A nanobody against an MmcQ/YjbR family protein

The starting design was a 126-residue nanobody that lay against a largely helical face of an MmcQ/YjbR family DNA-binding protein from Opitutaceae. All structures and binding effects described here came from computation, not from measurement.

Target sequence: MAATLTLVRRLALALPEVTERLCHGTPTFYVRKKLMLRMWEDGETLVCKLPMELRDTLIDEAPDVFSTTDHYRDYPTVLINLNAVSPSVLATRITAAWREVAPAKLVAQHPTLST

Starting design: QVQLQESGGGLVMTGGSLRLSCAVSGRTSSIFQLAWFRQAPGKEREFVSGMLPLFDYAYSADSVKDRFTISRDKTKNTVYLQMNSLKPEDTAVYYCAALGPSSLTVAVPTQKYYYWGQGTQVTVSS

In silico complex, binder last:
Amino acid sequence: MAATLTLVRRLALALPEVTERLCHGTPTFYVRKKLMLRMWEDGETLVCKLPMELRDTLIDEAPDVFSTTDHYRDYPTVLINLNAVSPSVLATRITAAWREVAPAKLVAQHPTLST
Amino acid sequence: QVQLQESGGGLVMTGGSLRLSCAVSGRTSSIFQLAWFRQAPGKEREFVSGMLPLFDYAYSADSVKDRFTISRDKTKNTVYLQMNSLKPEDTAVYYCAALGPSSLTVAVPTQKYYYWGQGTQVTVSS
Repeated sequence: MAATLTLVRRLALALPEVTERLCHGTPTFYVRKKLMLRMWEDGETLVCKLPMELRDTLIDEAPDVFSTTDHYRDYPTVLINLNAVSPSVLATRITAAWREVAPAKLVAQHPTLST
Repeated sequence: QVQLQESGGGLVMTGGSLRLSCAVSGRTSSIFQLAWFRQAPGKEREFVSGMLPLFDYAYSADSVKDRFTISRDKTKNTVYLQMNSLKPEDTAVYYCAALGPSSLTVAVPTQKYYYWGQGTQVTVSS
């Protein structure tokens, strides 16, 4: 089961106060001006914000889906292979990215997304 | 906690159709995913179709995507699997499953994170 940019858009833009714009030519998603997701130029890799301590666990559990590079080593992000990720896992990661980046008051207004 | 009860299984001829139902009860307010899985004799349980209620999005495994459709009646707390153009290889026990909000804390929700129904047998004869 493969994911697409269309699915990324459906999932991300359904979340409160998420917007999309191009950043250096690639689709990028923000909640209140803070970056939560960015597409790579290849259209097959999604950069996704997360707590740094979770990244190694994700990669260990599903190395065909999650990865990182030396460039991103010190940033709180994980790379998602859209050709390998299921819609459920993608939705989980996008929702968690929103929760990580969004202001605490906004998260508190949407308790069904915080747990 | 969520409880799931399947119904609608049975014997059907190749090329026929069948609709499975799954009654969902208990704490239903934050279900993150609803899904159907199946398990044929001697095989591992495999994903069939799923939906993400918060995103109004449904999807099916490639092997059944043109023949099987998941749907939900929110007023009855019921999930359906419409199975068309059935083949003998669709013979299996079919399980309704749900992921709750705790799935947001795990990397990849394996089968142990789902709530499961009891299963309903579907047999497709030649």

Residues are numbered sequentially along each chain, without an antibody numbering scheme, and belong to the binder unless labeled as the target's. In CDR1, F32 packed against target A91 and T92, and Q33 hydrogen-bonded to target S88. CDR2 laid a row of hydrophobic side chains, L54, F55, Y57 and Y59, across the surface, while L104, V106 and A107 made the main contacts of CDR3. Each new design was built on, and compared with, the best so far, called the incumbent.

The first design combined F32L, L104Y and V108H. F32 had rested on target A91 and T92, L104 on target T92 and T95, and V108 lightly near target V89. The modeled complex suggested that these substitutions greatly loosened binding. The nanobody took a different pose, with L32 on target L13 and A14 and Y104 without a steady partner. Reshaping both side chains over target T92 may have unseated it.

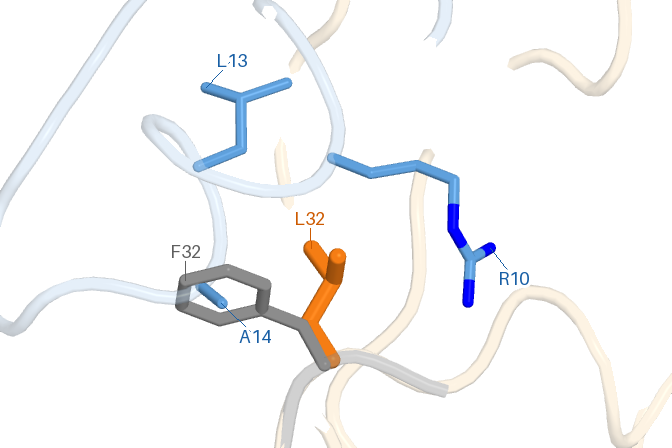
F32L near target R10, L13 and A14, with the old binder overlaid on the new pose (old side chain gray, new orange, target blue). These views use one predicted model apiece and draw its polar contacts as dashes; the discussion ignores those that don't recur across predictions.

Next came Q33T, L52R and V108F. Q33 had bonded to target S88, while L52 grazed target L11 and A91 and V108 lay at the margin. The design was classified as strongly affinity-reducing in the prediction, and no reliable pose emerged. Threonine may have been too short for the bond, and arginine poorly suited to a partly nonpolar site.

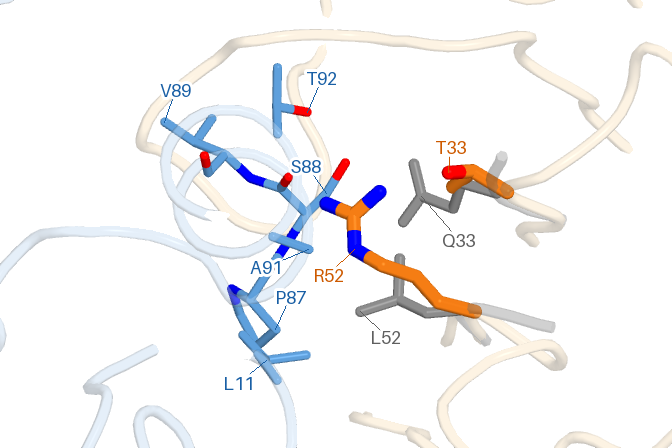
L52R and Q33T, overlaid on the earlier pose, near target L11, S88 and A91.

Y57L, Y59N and L104S changed the residues covering target L7, R10, P87, T92 and T95. What they did, in the model, was reduce binding sharply. The complex had no dependable arrangement, plausibly because two aromatic rings and a leucine had all given way to smaller groups.

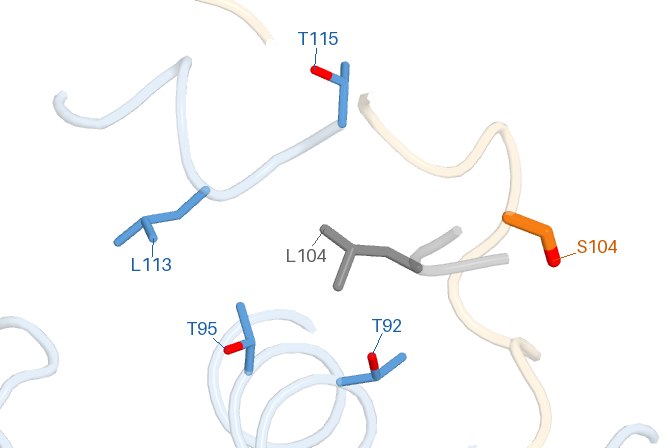
L104S, overlaid on the earlier pose, near target T92 and T95.

Q33Y, Y59E and L104K altered the contacts with target S88, P87 and the T92/T95 pair, respectively. When introduced together, they impaired predicted binding. Y33 packed on target S88 without bonding to it, E59 still met target P87, and K104 found no steady partner. V108 gained packing, but the backbone bond from V106 to target R93 disappeared. The loss of two hydrogen bonds probably contributed.

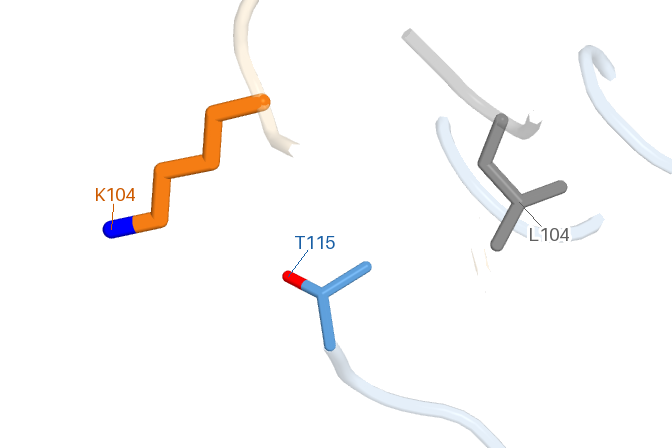
L104K near target T115, with the old binder overlaid on the new pose.

The following design carried F55K, P101G and S103T. F55 had nestled among target L11, A14, L15 and A91, whereas the other two only brushed the target. Modeling suggested much looser binding, with no clear pose. A charged lysine would be costly to bury in that nonpolar patch, and glycine may also have slackened CDR3.

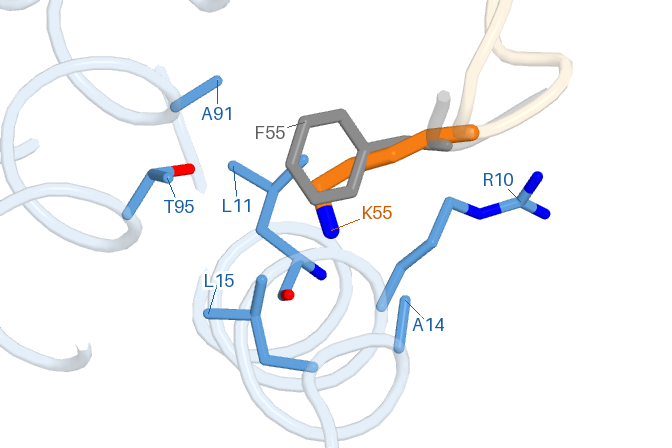
F55K, overlaid on the earlier pose, near target L11, A14, L15 and A91.

S30T and Y59F changed a serine that skimmed target T112 and a tyrosine stacked on target P87. The pair was classed as roughly affinity-neutral by prediction, and the incumbent stayed. T30 made no steady contact, while F59 kept target P87 and added target S88. The tyrosine hydroxyl therefore seemed dispensable.

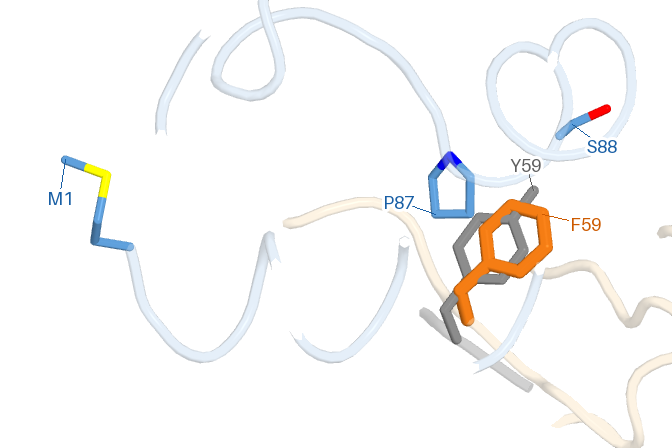
Y59F near target M1, P87 and S88.

P101S and K112R both lay in CDR3, where P101 had grazed target T115 and K112 had no steady contact. Their computed effect was to boost binding, and this design became the incumbent. S101 only brushed target T112, and R112 had no regular partner, so the contacts did not explain the gain.

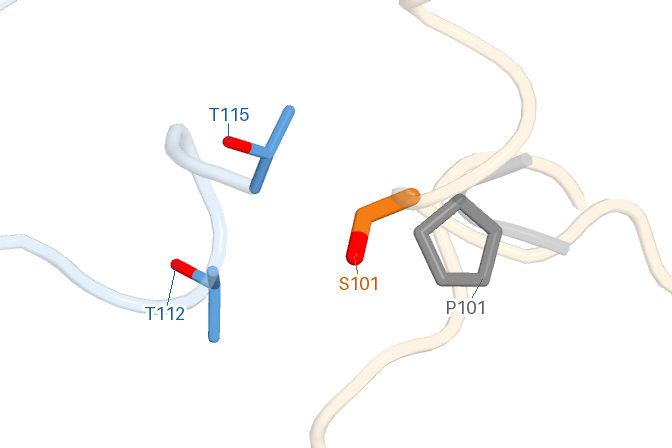
P101S near target T112 and T115.

S101V and P109K replaced residues in light contact with target T112 and T92, respectively. Introduced into the new incumbent, they severely impaired predicted binding and left the pose unresolved. So little contact was at stake that a change in loop shape, perhaps from losing the rigid proline, seemed the likelier cause.

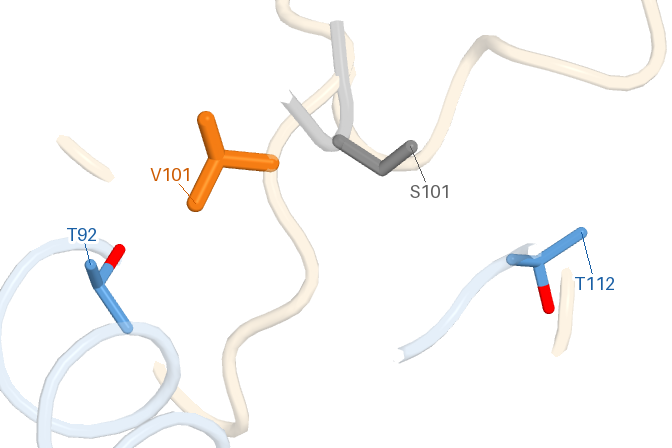
S101V, overlaid on the earlier pose, near target T92 and T112.

L54I, Y57S and P109A followed. L54 had packed on target L113, Y57 on target L7, R10 and P87, and P109 had skimmed target T92. The model indicated far looser binding and gave no trustworthy pose. Serine could hardly cover the tyrosine's three partners, although the other substitutions may have shared the blame.

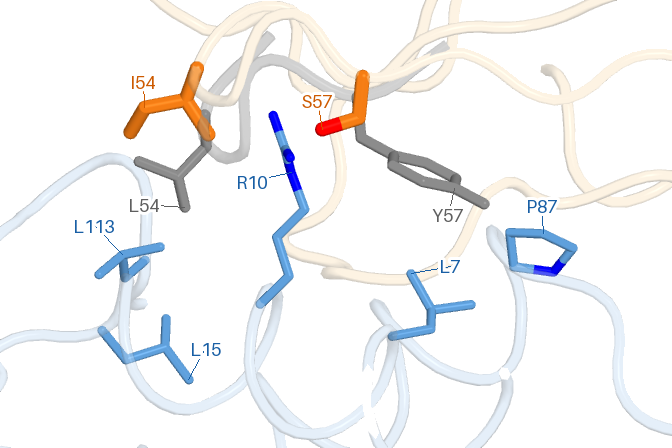
Y57S and L54I, overlaid on the earlier pose, near target L7, R10, P87 and L113.

S29H and S101H replaced two serines at the edge of target T112. The predicted classification was about affinity-neutral, and neither was kept. H101 packed on target T112 and bonded to its backbone, and F47 reached target M1, but F55 lost a backbone bond to target R10. The gains and the loss may have canceled.

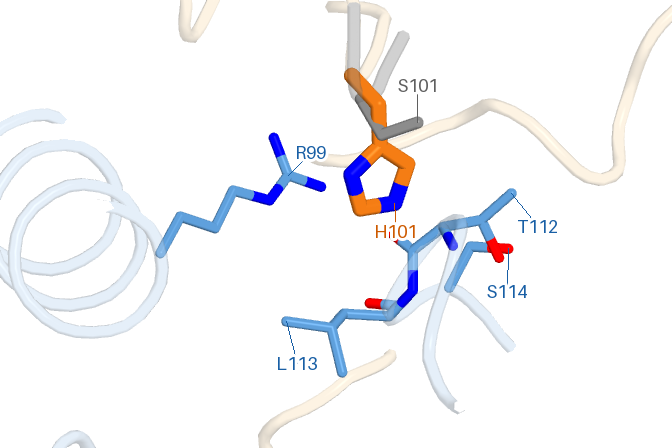
S101H near target T112, L113 and S114.

F55L and L99G changed the ring on target L11, A14 and L15 and a leucine that just reached target S88. What the pair did was cut computed binding drastically, leaving no credible pose. Hydrophobicity alone may not have sufficed at position 55, but glycine could equally have destabilized the base of CDR3.

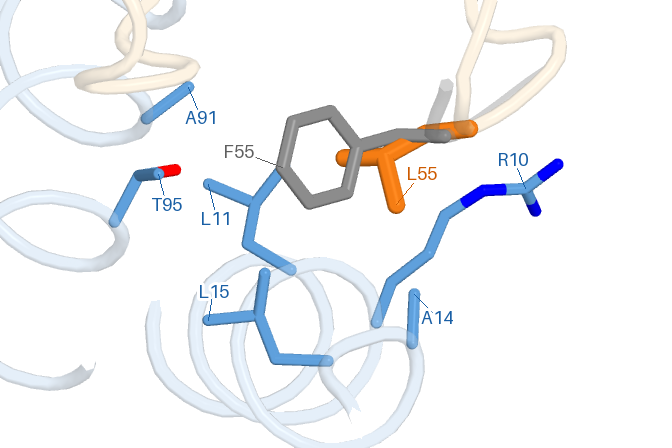
F55L, overlaid on the earlier pose, near target L11, A14 and L15.

D56P, T105A and A107N came next. D56 had a backbone hydrogen bond with target R10, T105 grazed target R99 and T115, and A107 packed on target L58 with a backbone bond to target R93. In this binder, they badly impaired predicted binding, and no pose was convincing. Proline may have distorted CDR2, while asparagine brought a polar group against a leucine.

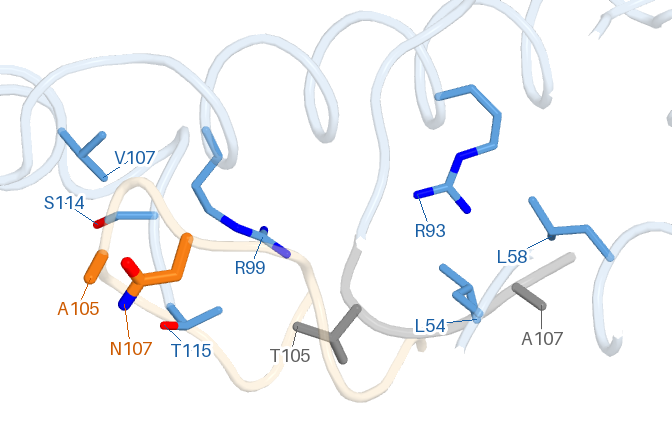
A107N and T105A, overlaid on the earlier pose, near target L58, R93 and R99.

L99R, S101L and V106T changed three CDR3 residues that lightly touched target S88, T112 and R93, respectively. The modeled complex suggested tighter binding, and the design became the incumbent. R99 hydrogen-bonded to target T92 and the backbone of target S88, and L101 packed on target L113 and T115, while T106 stayed peripheral. The long arginine apparently reached polar groups that leucine could not use, and L101 added nonpolar contact.

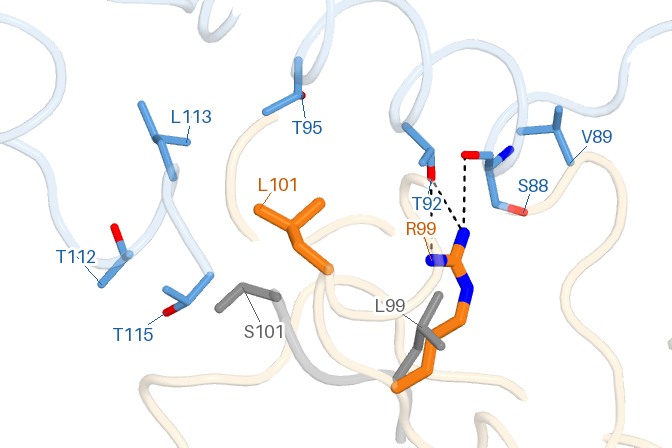
S101L and L99R near target S88, T92, L113 and T115.

R99L, S103N and Y113D then replaced that arginine, a serine brushing target T92 and a tyrosine with no steady contact. The prediction classed the design as affinity-reducing. L99 and D113 had no regular partners, N103 remained marginal, and L101 slid from target L113 and T115 to target T112. This supported a role for the arginine's bonds without isolating it.

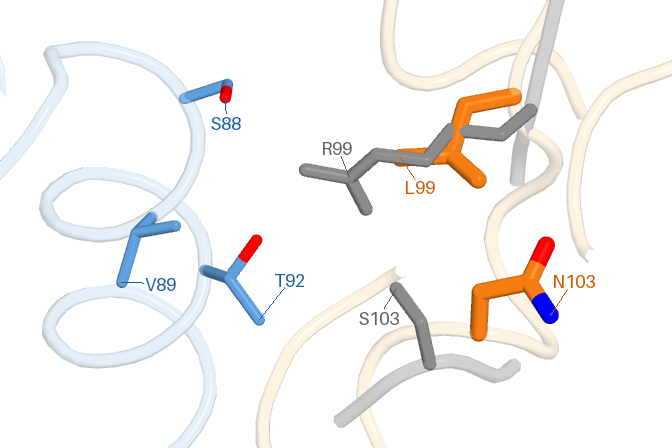
R99L and S103N near target S88, V89 and T92.

Q33E, S103T and Y113F were tried together. Q33 now packed on target S88, S103 skimmed target T92, and Y113 made no steady contact. Their effect was to boost predicted binding, and all three passed into a new incumbent. E33 hydrogen-bonded to target S88, T103 made a backbone bond with target R93, and F113 stayed clear. T105 also engaged target V89 and R93 as L104 withdrew, so a better seating of CDR3 may have contributed.

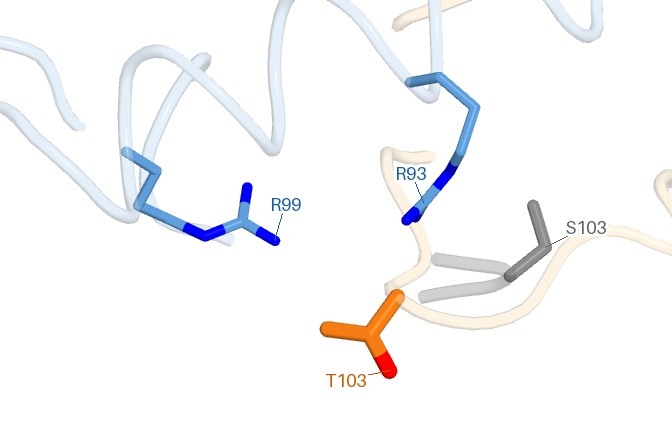
S103T near target R93 and R99, with the old binder overlaid on the new pose.

Y59M and L104M replaced a ring packed on target M1 and P87 and a leucine now only grazing target L54, T57 and R93. Once introduced, they impaired computed binding. M104 packed on target V89 and T92, but M59 scarcely met target P87, and T103 lost its bond to target R93. Methionine probably covered the proline less well than a flat ring, and its partner substitution may have shifted CDR3.

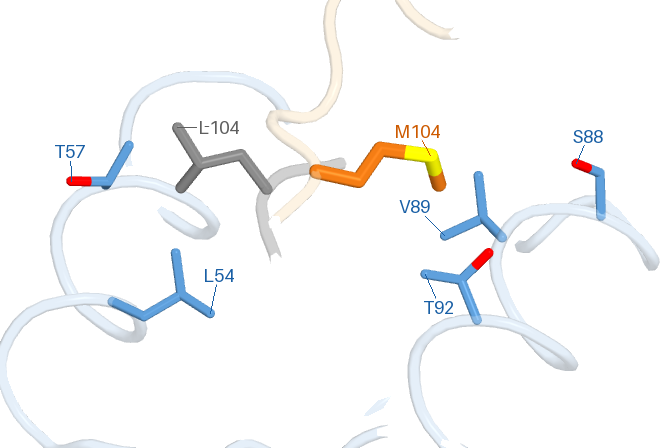
L104M near target L54, T57, V89 and T92.

F55N and R99T changed the ring on target L11, A14 and L15 and the arginine bonded to target S88 and T92. The model pointed to much looser binding. N55 kept target A14 and L15 and bonded to target T95, but no longer packed on target L11. T99 had no steady contact, and D56 lost its bond to target R10. New polar contacts apparently could not repay the loss of both large side chains.

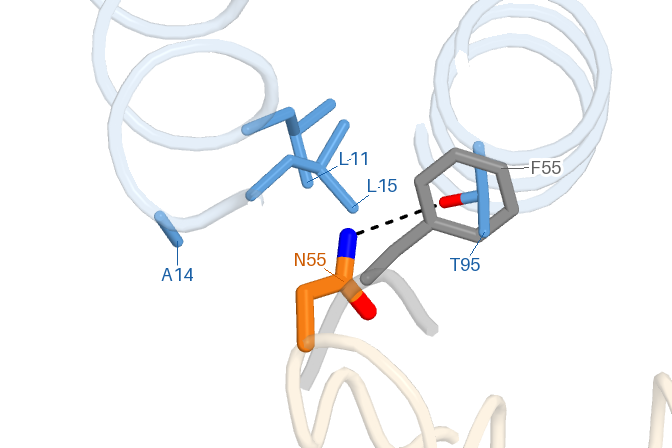
F55N near target L11, A14, L15 and T95, with the old binder overlaid on the new pose.

L54H, F55G and D56Y rewrote a stretch of CDR2 that had brushed target L113, covered target L11, A14 and L15, and bonded to target R10. The predicted classification was strongly affinity-reducing. G55 made no steady contact, and H54 and Y56 only grazed the target. Larger neighbors seemingly could not stand in for the missing phenylalanine.

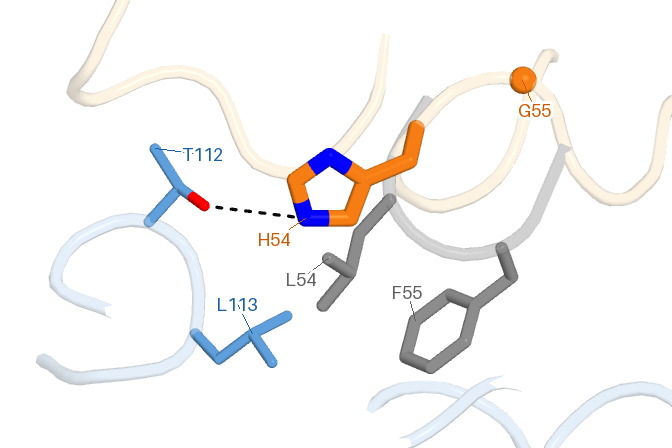
F55G and L54H near target T112 and L113, with the old binder overlaid on the new pose.

The best design was thus the incumbent carrying Q33E, L99R, P101L, S103T, V106T, K112R and Y113F relative to the start. It had a confidently modeled interface and was predicted to bind far better than the starting nanobody.

Final design: QVQLQESGGGLVMTGGSLRLSCAVSGRTSSIFELAWFRQAPGKEREFVSGMLPLFDYAYSADSVKDRFTISRDKTKNTVYLQMNSLKPEDTAVYYCAARGLSTLTTAVPTQRFYYWGQGTQVTVSS

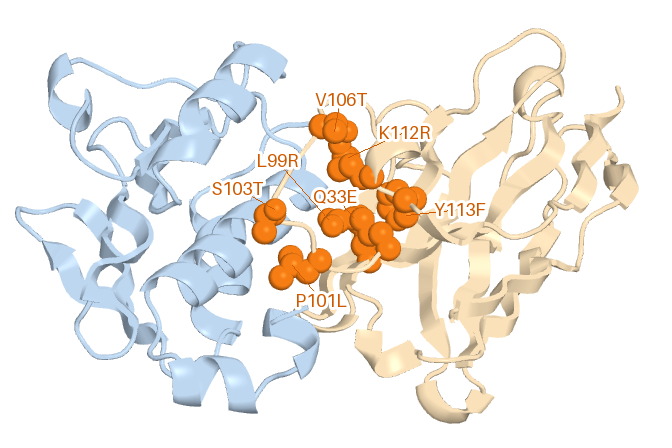
The final complex, with the target pale blue, the binder pale orange and side chains that differ from the start as orange spheres.

The predictions favored aromatic cover for the target's nonpolar surface: F55 on target L11, A14 and L15, Y57 on target L7, R10 and P87, and tyrosine or phenylalanine at position 59 on target P87. F32 covered target A91, T92 and T95, and L101 extended the packing to target L113 and T115. Around target S88 and T92, they favored long hydrogen-bonding side chains, namely E33, R99 and R112, the last of which bonded to target S88 in the final model. Target R93 was held by the backbone of T103 and by T105, and target R10 by the backbone of D56.

The predictions disfavored replacing F55 or Y57 with smaller or polar residues, losing the ring at position 59, shortening R99, and disturbing loop shape by adding glycine or proline or removing P109. Because substitutions always came in groups, these preferences remained inferences about individual positions.